# A minibinder against a MarR family regulator

The binder covers a mostly helical surface on a MarR family winged helix-turn-helix transcriptional regulator from Rhodobacterales. Leucine, isoleucine and valine side chains form a nonpolar patch, bordered by charged residues and a tyrosine on a loop. The 86-residue minibinder lays two helices across this surface.

Target sequence: MTSNPEVPKFDQDRVQRGRDIYDLCSAISKESMKRRQAQLGLIGLSAGTASFIRAVGDREDLTLSDVARALRVETATLSSLAVRMERDGLLIRQPSPKDKRAMLLCLTPRARELGQQAELIANVELADVTYGLSEPEQIQLVKSLKHVLQNLDDISM

Starting binder: MKKEINELRWEAREVRQEIFELAEKAKNPEMRKFLRKLYIDFSALHGEVLYMGATEEELEEAAEIIEEVRELLEELKEEVEELNSQ

In silico complex, binder last:
Amino acid sequence: MTSNPEVPKFDQDRVQRGRDIYDLCSAISKESMKRRQAQLGLIGLSAGTASFIRAVGDREDLTLSDVARALRVETATLSSLAVRMERDGLLIRQPSPKDKRAMLLCLTPRARELGQQAELIANVELADVTYGLSEPEQIQLVKSLKHVLQNLDDISM
Amino acid sequence: MKKEINELRWEAREVRQEIFELAEKAKNPEMRKFLRKLYIDFSALHGEVLYMGATEEELEEAAEIIEEVRELLEELKEEVEELNSQ
Repeated sequence: MTSNPEVPKFDQDRVQRGRDIYDLCSAISKESMKRRQAQLGLIGLSAGTASFIRAVGDREDLTLSDVARALRVETATLSSLAVRMERDGLLIRQPSPKDKRAMLLCLTPRARELGQQAELIANVELADVTYGLSEPEQIQLVKSLKHVLQNLDDISM
Repeated sequence: MKKEINELRWEAREVRQEIFELAEKAKNPEMRKFLRKLYIDFSALHGEVLYMGATEEELEEAAEIIEEVRELLEELKEEVEELNSQ
């Protein structure tokens, strides 16, 4: 006994609840991503194209660098996507009237239509995801997950 | 007897998922195009009627459309299997 001090025993139920939270968040993230990509694919969009359309929206004053910054990716990463979108009739690039060295982006009417369909599908999915939970349960779930996330951020600092 | 809105939401979710799965399964190009359009149109019904404040009359119409699409899907499942085997 004295040569083998007892190892402190963890609260196994508390540890298991923490593990369940991590596993469930991971599973939700993976499943939601899979479903989003499949649903966008059904209407003829990649996730990248849908994000690009959403980032540009109705604006006509954006460069590719502006979109890359909004998406937190490198401009080079978006360059090939922009070329494909132009080829597919989703994007127009043209010199700025104010500065011909700046290439401005404009979504075509077809890209705007696809973006609207993508938003509709996303909003329906998000509205459905909490089926069976009351509104107070939904609000509390969001609040509890924010608290868990804050605990992780605070530990790192 | 009228269905509760949450029951209609669940049924619509099931139908929307069935349309999606059938569209992914279909190999015939014209059948895929039809199923993709059905998916988009049904998703619009789902969002506009069941989540955006529909009247009682609009909810009754949605319930009828949900059932009609469910019946249509039973026929479409057989047609997709036949076309895929060609």

All structures and outcomes here are computed predictions, not measurements. Each step makes one or more substitutions in the running best, which is initially the starting binder.

## The acidic border and the nonpolar patch

Step 1 combines W10→M, R16→V and Y51→M. Binder W10 rests on target Y131, while R16 lies against target V124 and forms salt bridges with E125 and D128. Binder Y51 touches target A127 and hydrogen-bonds to D128. The predicted effect is strongly negative, and no reliable bound arrangement emerges. Losing the polar links to the acidic residues is a plausible cause, but the three substitutions cannot be separated.

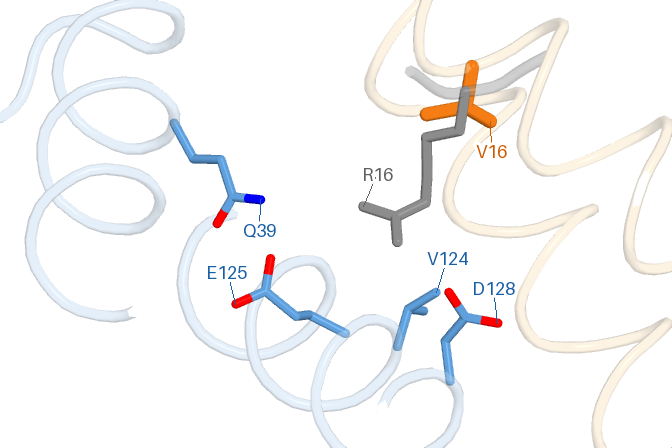
R16→V beside target Q39, V124, E125 and D128, with the old side chain in gray, the new one in orange and target residues in blue. The close-ups each come from a single predicted structure, whose polar contacts are dashed; a bond that most other predictions lack is treated as absent in the text.

Step 2 makes Y39→K, replacing a ring that sits on target L42 and I121. This is predicted to be severely damaging, and the binder's placement becomes uncertain. A flexible, charged lysine probably covers these nonpolar side chains poorly.

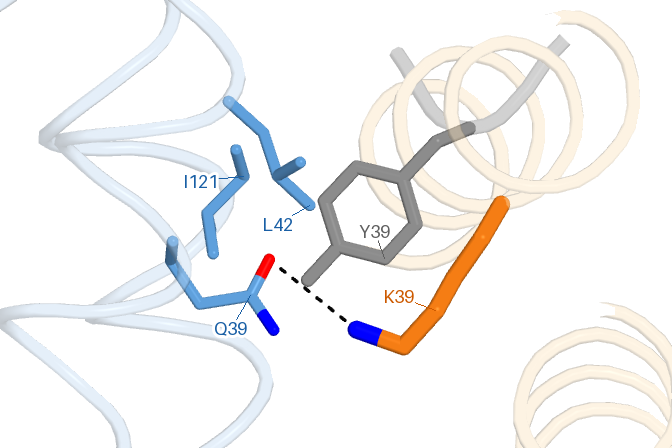
Y39→K with target Q39, L42 and I121.

In step 3, W10→E, R16→Y and Y39→L alter the contacts with target Y131, the acidic pair and the L42/I121 patch, respectively. The predicted effect is again strongly negative, with no dependable model of the complex. Tyrosine cannot form arginine's salt bridges and leucine offers less surface than a ring, though the share of each substitution is unknown.

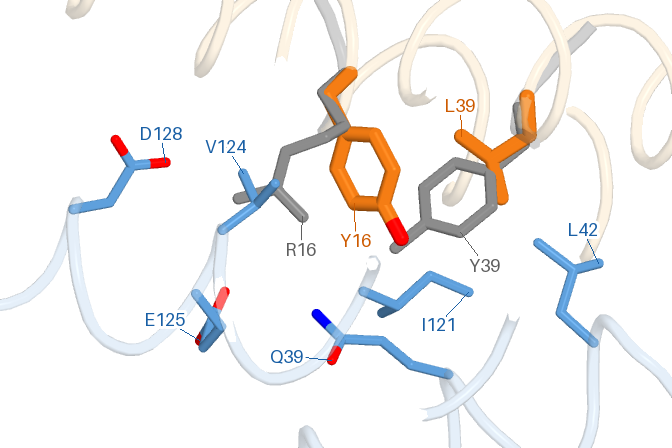
R16→Y and Y39→L, laid onto the earlier design's pose, with target L42, I121, E125 and D128.

Step 4 introduces G47→F on helix 2, where glycine only grazes target V124. The substitution is predicted to be advantageous and is carried forward. The ring spreads over target L120, N123, V124 and A127, and binder I40 gains contact with target I121. Phenylalanine likely buries surface that glycine leaves open, and it may also steady the helix.

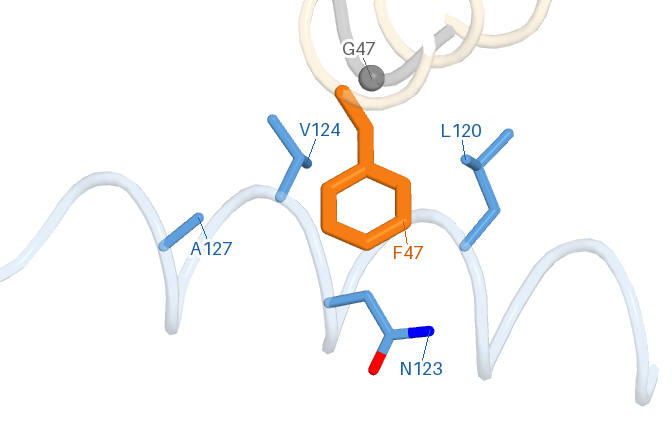
G47→F with target L120, N123, V124 and A127.

Step 5 applies W10→F, Y39→Q and F47→R to the rings that cover target Y131, L42/I121 and the stretch from L120 to A127. The combination is predicted to be highly damaging, and the binder cannot be placed with confidence. Putting polar groups over two largely nonpolar patches is a likely cause, although no substitution is isolated.

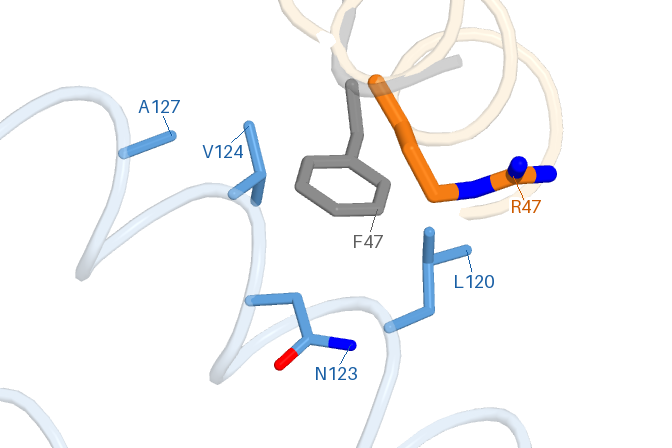
F47→R, laid onto the earlier design's pose, with target L120, N123, V124 and A127.

Step 6 makes R16→K, exchanging one positive side chain for another beside target V124 and the acidic border. The predicted effect is strongly negative. Lysine still touches V124 but forms no salt bridge, and binder A23 loses contact with target L42. Charge alone seems insufficient, perhaps because the pairing needs arginine's longer reach and broad guanidinium group.

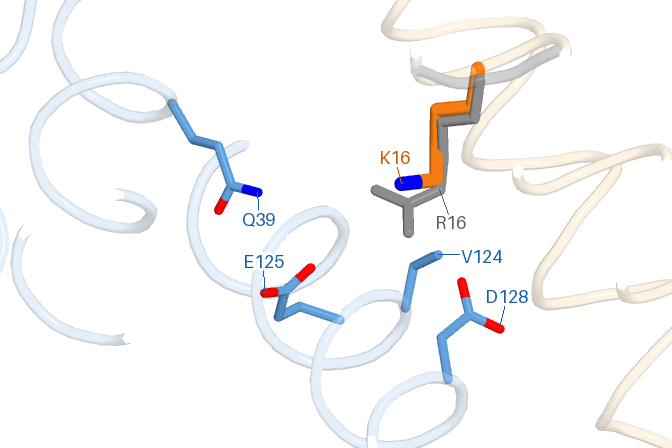
R16→K with target Q39, V124, E125 and D128.

## The loop tyrosine and the helical face

Step 7 is W10→K, at a tryptophan that leans on target Y131. The predicted effect is positive, and K10 joins F47 in the running best. Lysine keeps the contact with Y131, and binder H46 now also lies against target D128. Lysine's methylene chain can rest on a ring while its charge stays in water, which may suit this edge of the site.

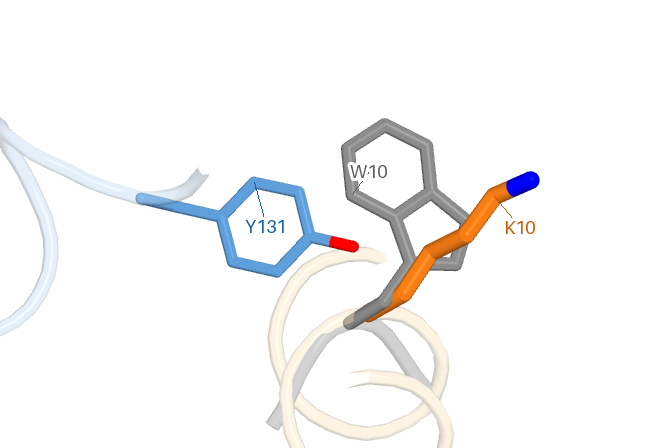
W10→K with target Y131.

Step 8 groups A12→S, R36→V and F47→N. Binder A12 has no consistent partner, R36 touches target I43 near the similarly charged R110, and F47 covers the patch around target V124. Together the substitutions are predicted to be severely damaging. S12 still has no partner, V36 meets target L42, and N47 reaches only target V124. Binder N6 and R9 lose their contacts with target Y131, and binder S43 slips off target L120. The missing ring is a plausible contributor, but this step cannot single it out.

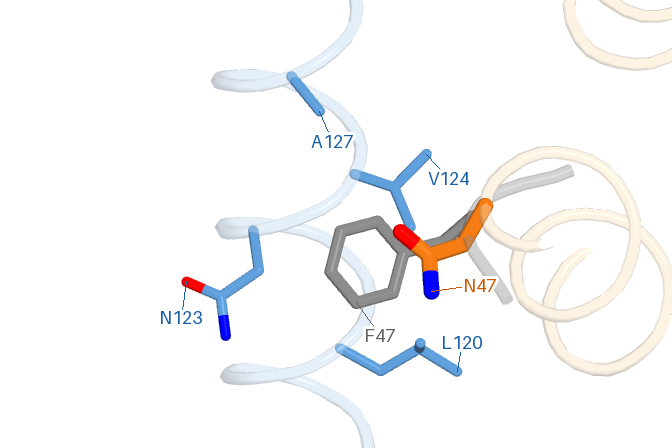
F47→N with target L120, N123, V124 and A127.

Step 9 makes R9→Y, replacing an arginine that lies against target Y131. The predicted effect is strongly negative. The new ring only brushes Y131, which also loses its contact with binder K10 and its backbone hydrogen bond with binder N6. A rigid ring may fit this cluster less well than a flexible chain.

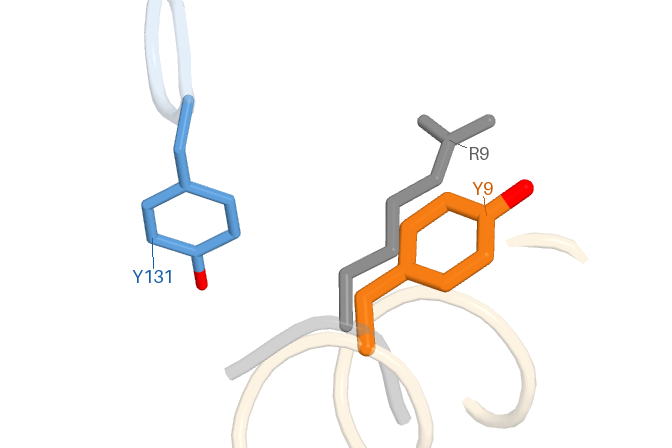
R9→Y with target Y131.

## The two target helices

Step 10 tests R16→M. In the running best, this arginine touches target V124 and pairs with E125, while sitting near the positive target R35. The substitution is predicted to be highly damaging, and no trustworthy bound model results. Any relief from repulsion by R35 appears to be outweighed by the loss of the salt bridge.

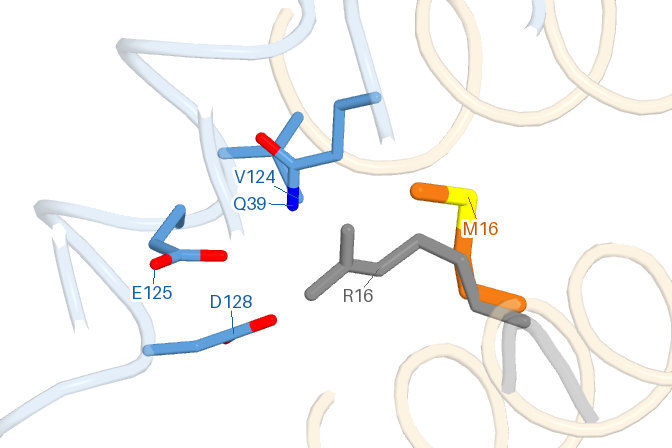
R16→M with target Q39, V124, E125 and D128.

Step 11, Y39→F, removes the hydroxyl from the ring on target L42 and I121. Its predicted effect is strongly negative. Phenylalanine keeps both contacts and adds target Q39, which also gains a hydrogen bond from binder R16. Binder H46, however, loses its hydrogen bond and packing with target D128. The local contacts do not explain so large a drop.

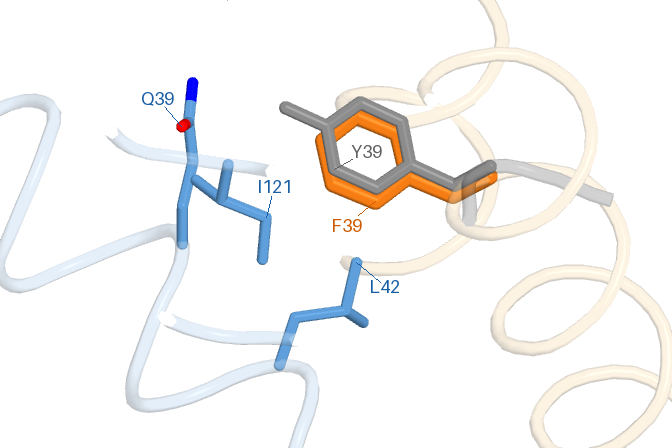
Y39→F with target Q39, L42 and I121.

Step 12 combines R36→V, Y39→W and A44→R. The old residues touch target I43, L42/I121 and L120, respectively, with binder R36 close to target R110. The set is predicted to be advantageous, and all three enter the running best. V36 rests on target L42, W39 covers target Q39, L42 and I121, and R44 stays on target L120. Binder S43 and H46 lose their packing on target L120 and D128, respectively. A broader ring and less charge repulsion may both help, but no single substitution can take the credit.

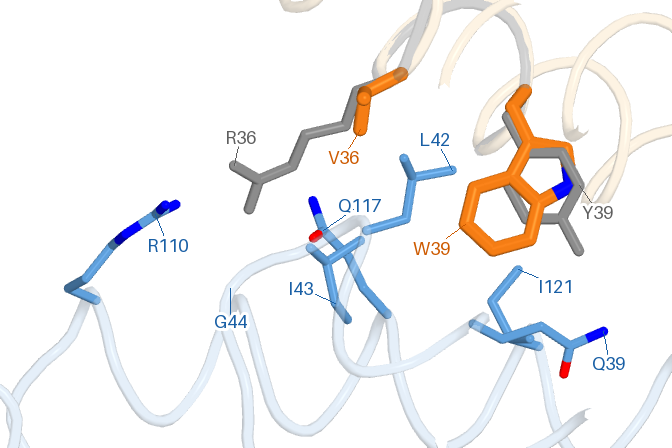
Y39→W and R36→V with target Q39, L42, I43, R110 and I121.

## The target helix from L120 to D128

Step 13 makes Y51→K, where tyrosine lies on target A127 and D128 and hydrogen-bonds to the latter. It is predicted to be severely damaging. Lysine finds no lasting contact despite the nearby acid. Binder S43, H46 and L50 gain packing, but R16 loses its salt bridge with target E125 and N6 its bond with target Y131. The ring may help hold the whole binder in register.

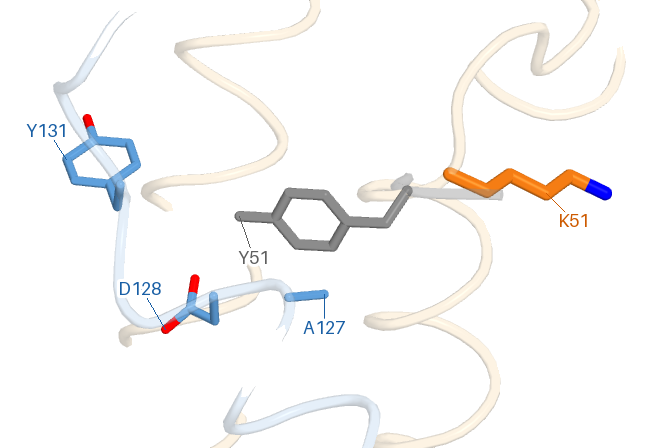
Y51→K with target A127, D128 and Y131.

Step 14 repeats R16→M on the updated running best, where arginine still touches target V124 and pairs with E125. The predicted effect remains strongly negative. Methionine keeps V124 but cannot form a salt bridge. Binder R13 also loses its bridge to target D128, and binder N6 and R9 let go of target Y131. Nonpolar contact alone seems inadequate at this position.

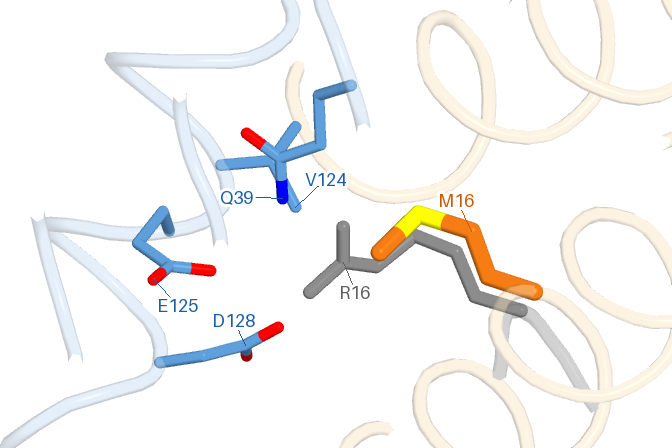
R16→M beside target Q39, V124, E125 and D128.

Step 15 brings together N6→E, S43→A and F47→Y. Binder N6 has a backbone hydrogen bond with target Y131, S43 skims target L120, I121 and V124, and F47 covers the patch around V124. The set is predicted to be tolerated, with little net change, and is not carried forward. E6 only grazes Y131, A43 settles on L120, Y47 keeps phenylalanine's contacts, and binder R16 gains a salt bridge with target D128. Either ring appears to fit position 47, although gains and losses could be cancelling.

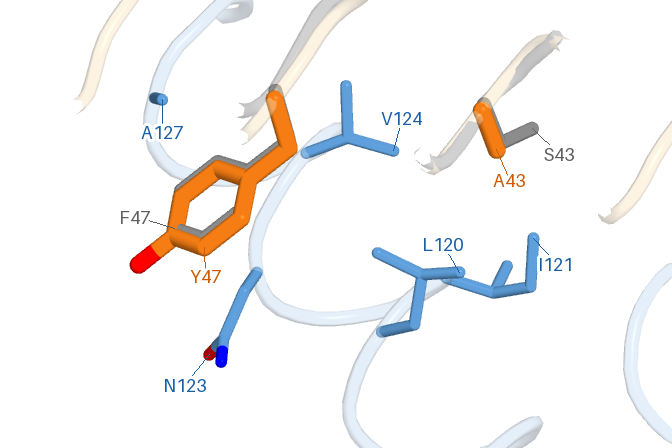
F47→Y and S43→A with target L120, I121, N123, V124 and A127.

Step 16 makes F47→N alone, replacing the ring on target L120, N123, V124 and A127. The predicted effect is negative, so F47 stays. Asparagine retains only V124. Binder S43, H46 and L50 gain packing, but Y51 loses target A127 and its hydrogen bond to D128, and N6 loses its bond with target Y131. A small polar side chain probably leaves too much of the patch uncovered.

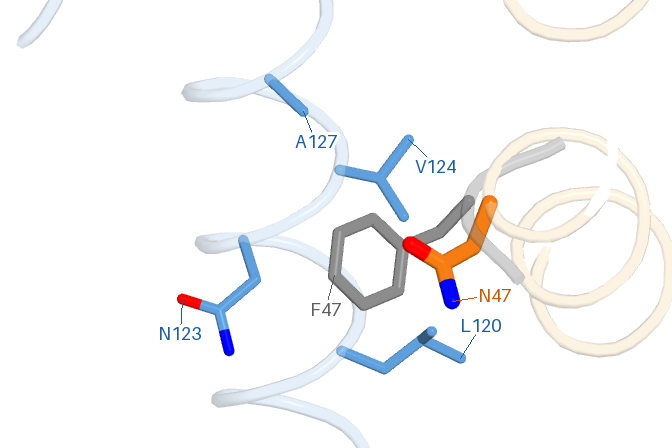
F47→N beside target L120, N123, V124 and A127.

## The whole interface

The best design overall comes from step 12 and carries W10→K, R36→V, Y39→W, A44→R and G47→F. Its predicted binding is far better than that of the starting binder, and its interface is modelled with confidence.

Final binder: MKKEINELRKEAREVRQEIFELAEKAKNPEMRKFLVKLWIDFSRLHFEVLYMGATEEELEEAAEIIEEVRELLEELKEEVEELNSQ

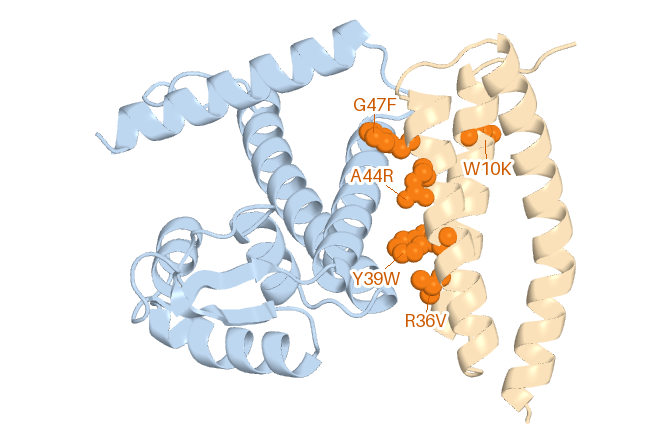
The final complex, with the target in pale blue, the binder in pale orange and the side chains that differ from the start as orange spheres.

On binder helix 2, the predictions favor aromatic side chains over the target's nonpolar surface. Position 47 suits phenylalanine, and probably tyrosine, while position 51 suits a tyrosine that both packs and hydrogen-bonds. Position 39 suits tyrosine or, in the company of V36 and R44, tryptophan. Binder F20, A23 and I40 add nonpolar contacts but are never varied.

On helix 1, the predictions favor arginine at position 16, paired with target E125, along with arginine at 9 and lysine at 10 against target Y131. They argue against lysine at 39 or 51, glycine or asparagine at 47, tyrosine at 9 and methionine at 16. Chemical similarity is an unreliable guide here, since even R16→K and Y39→F are predicted to be severely damaging.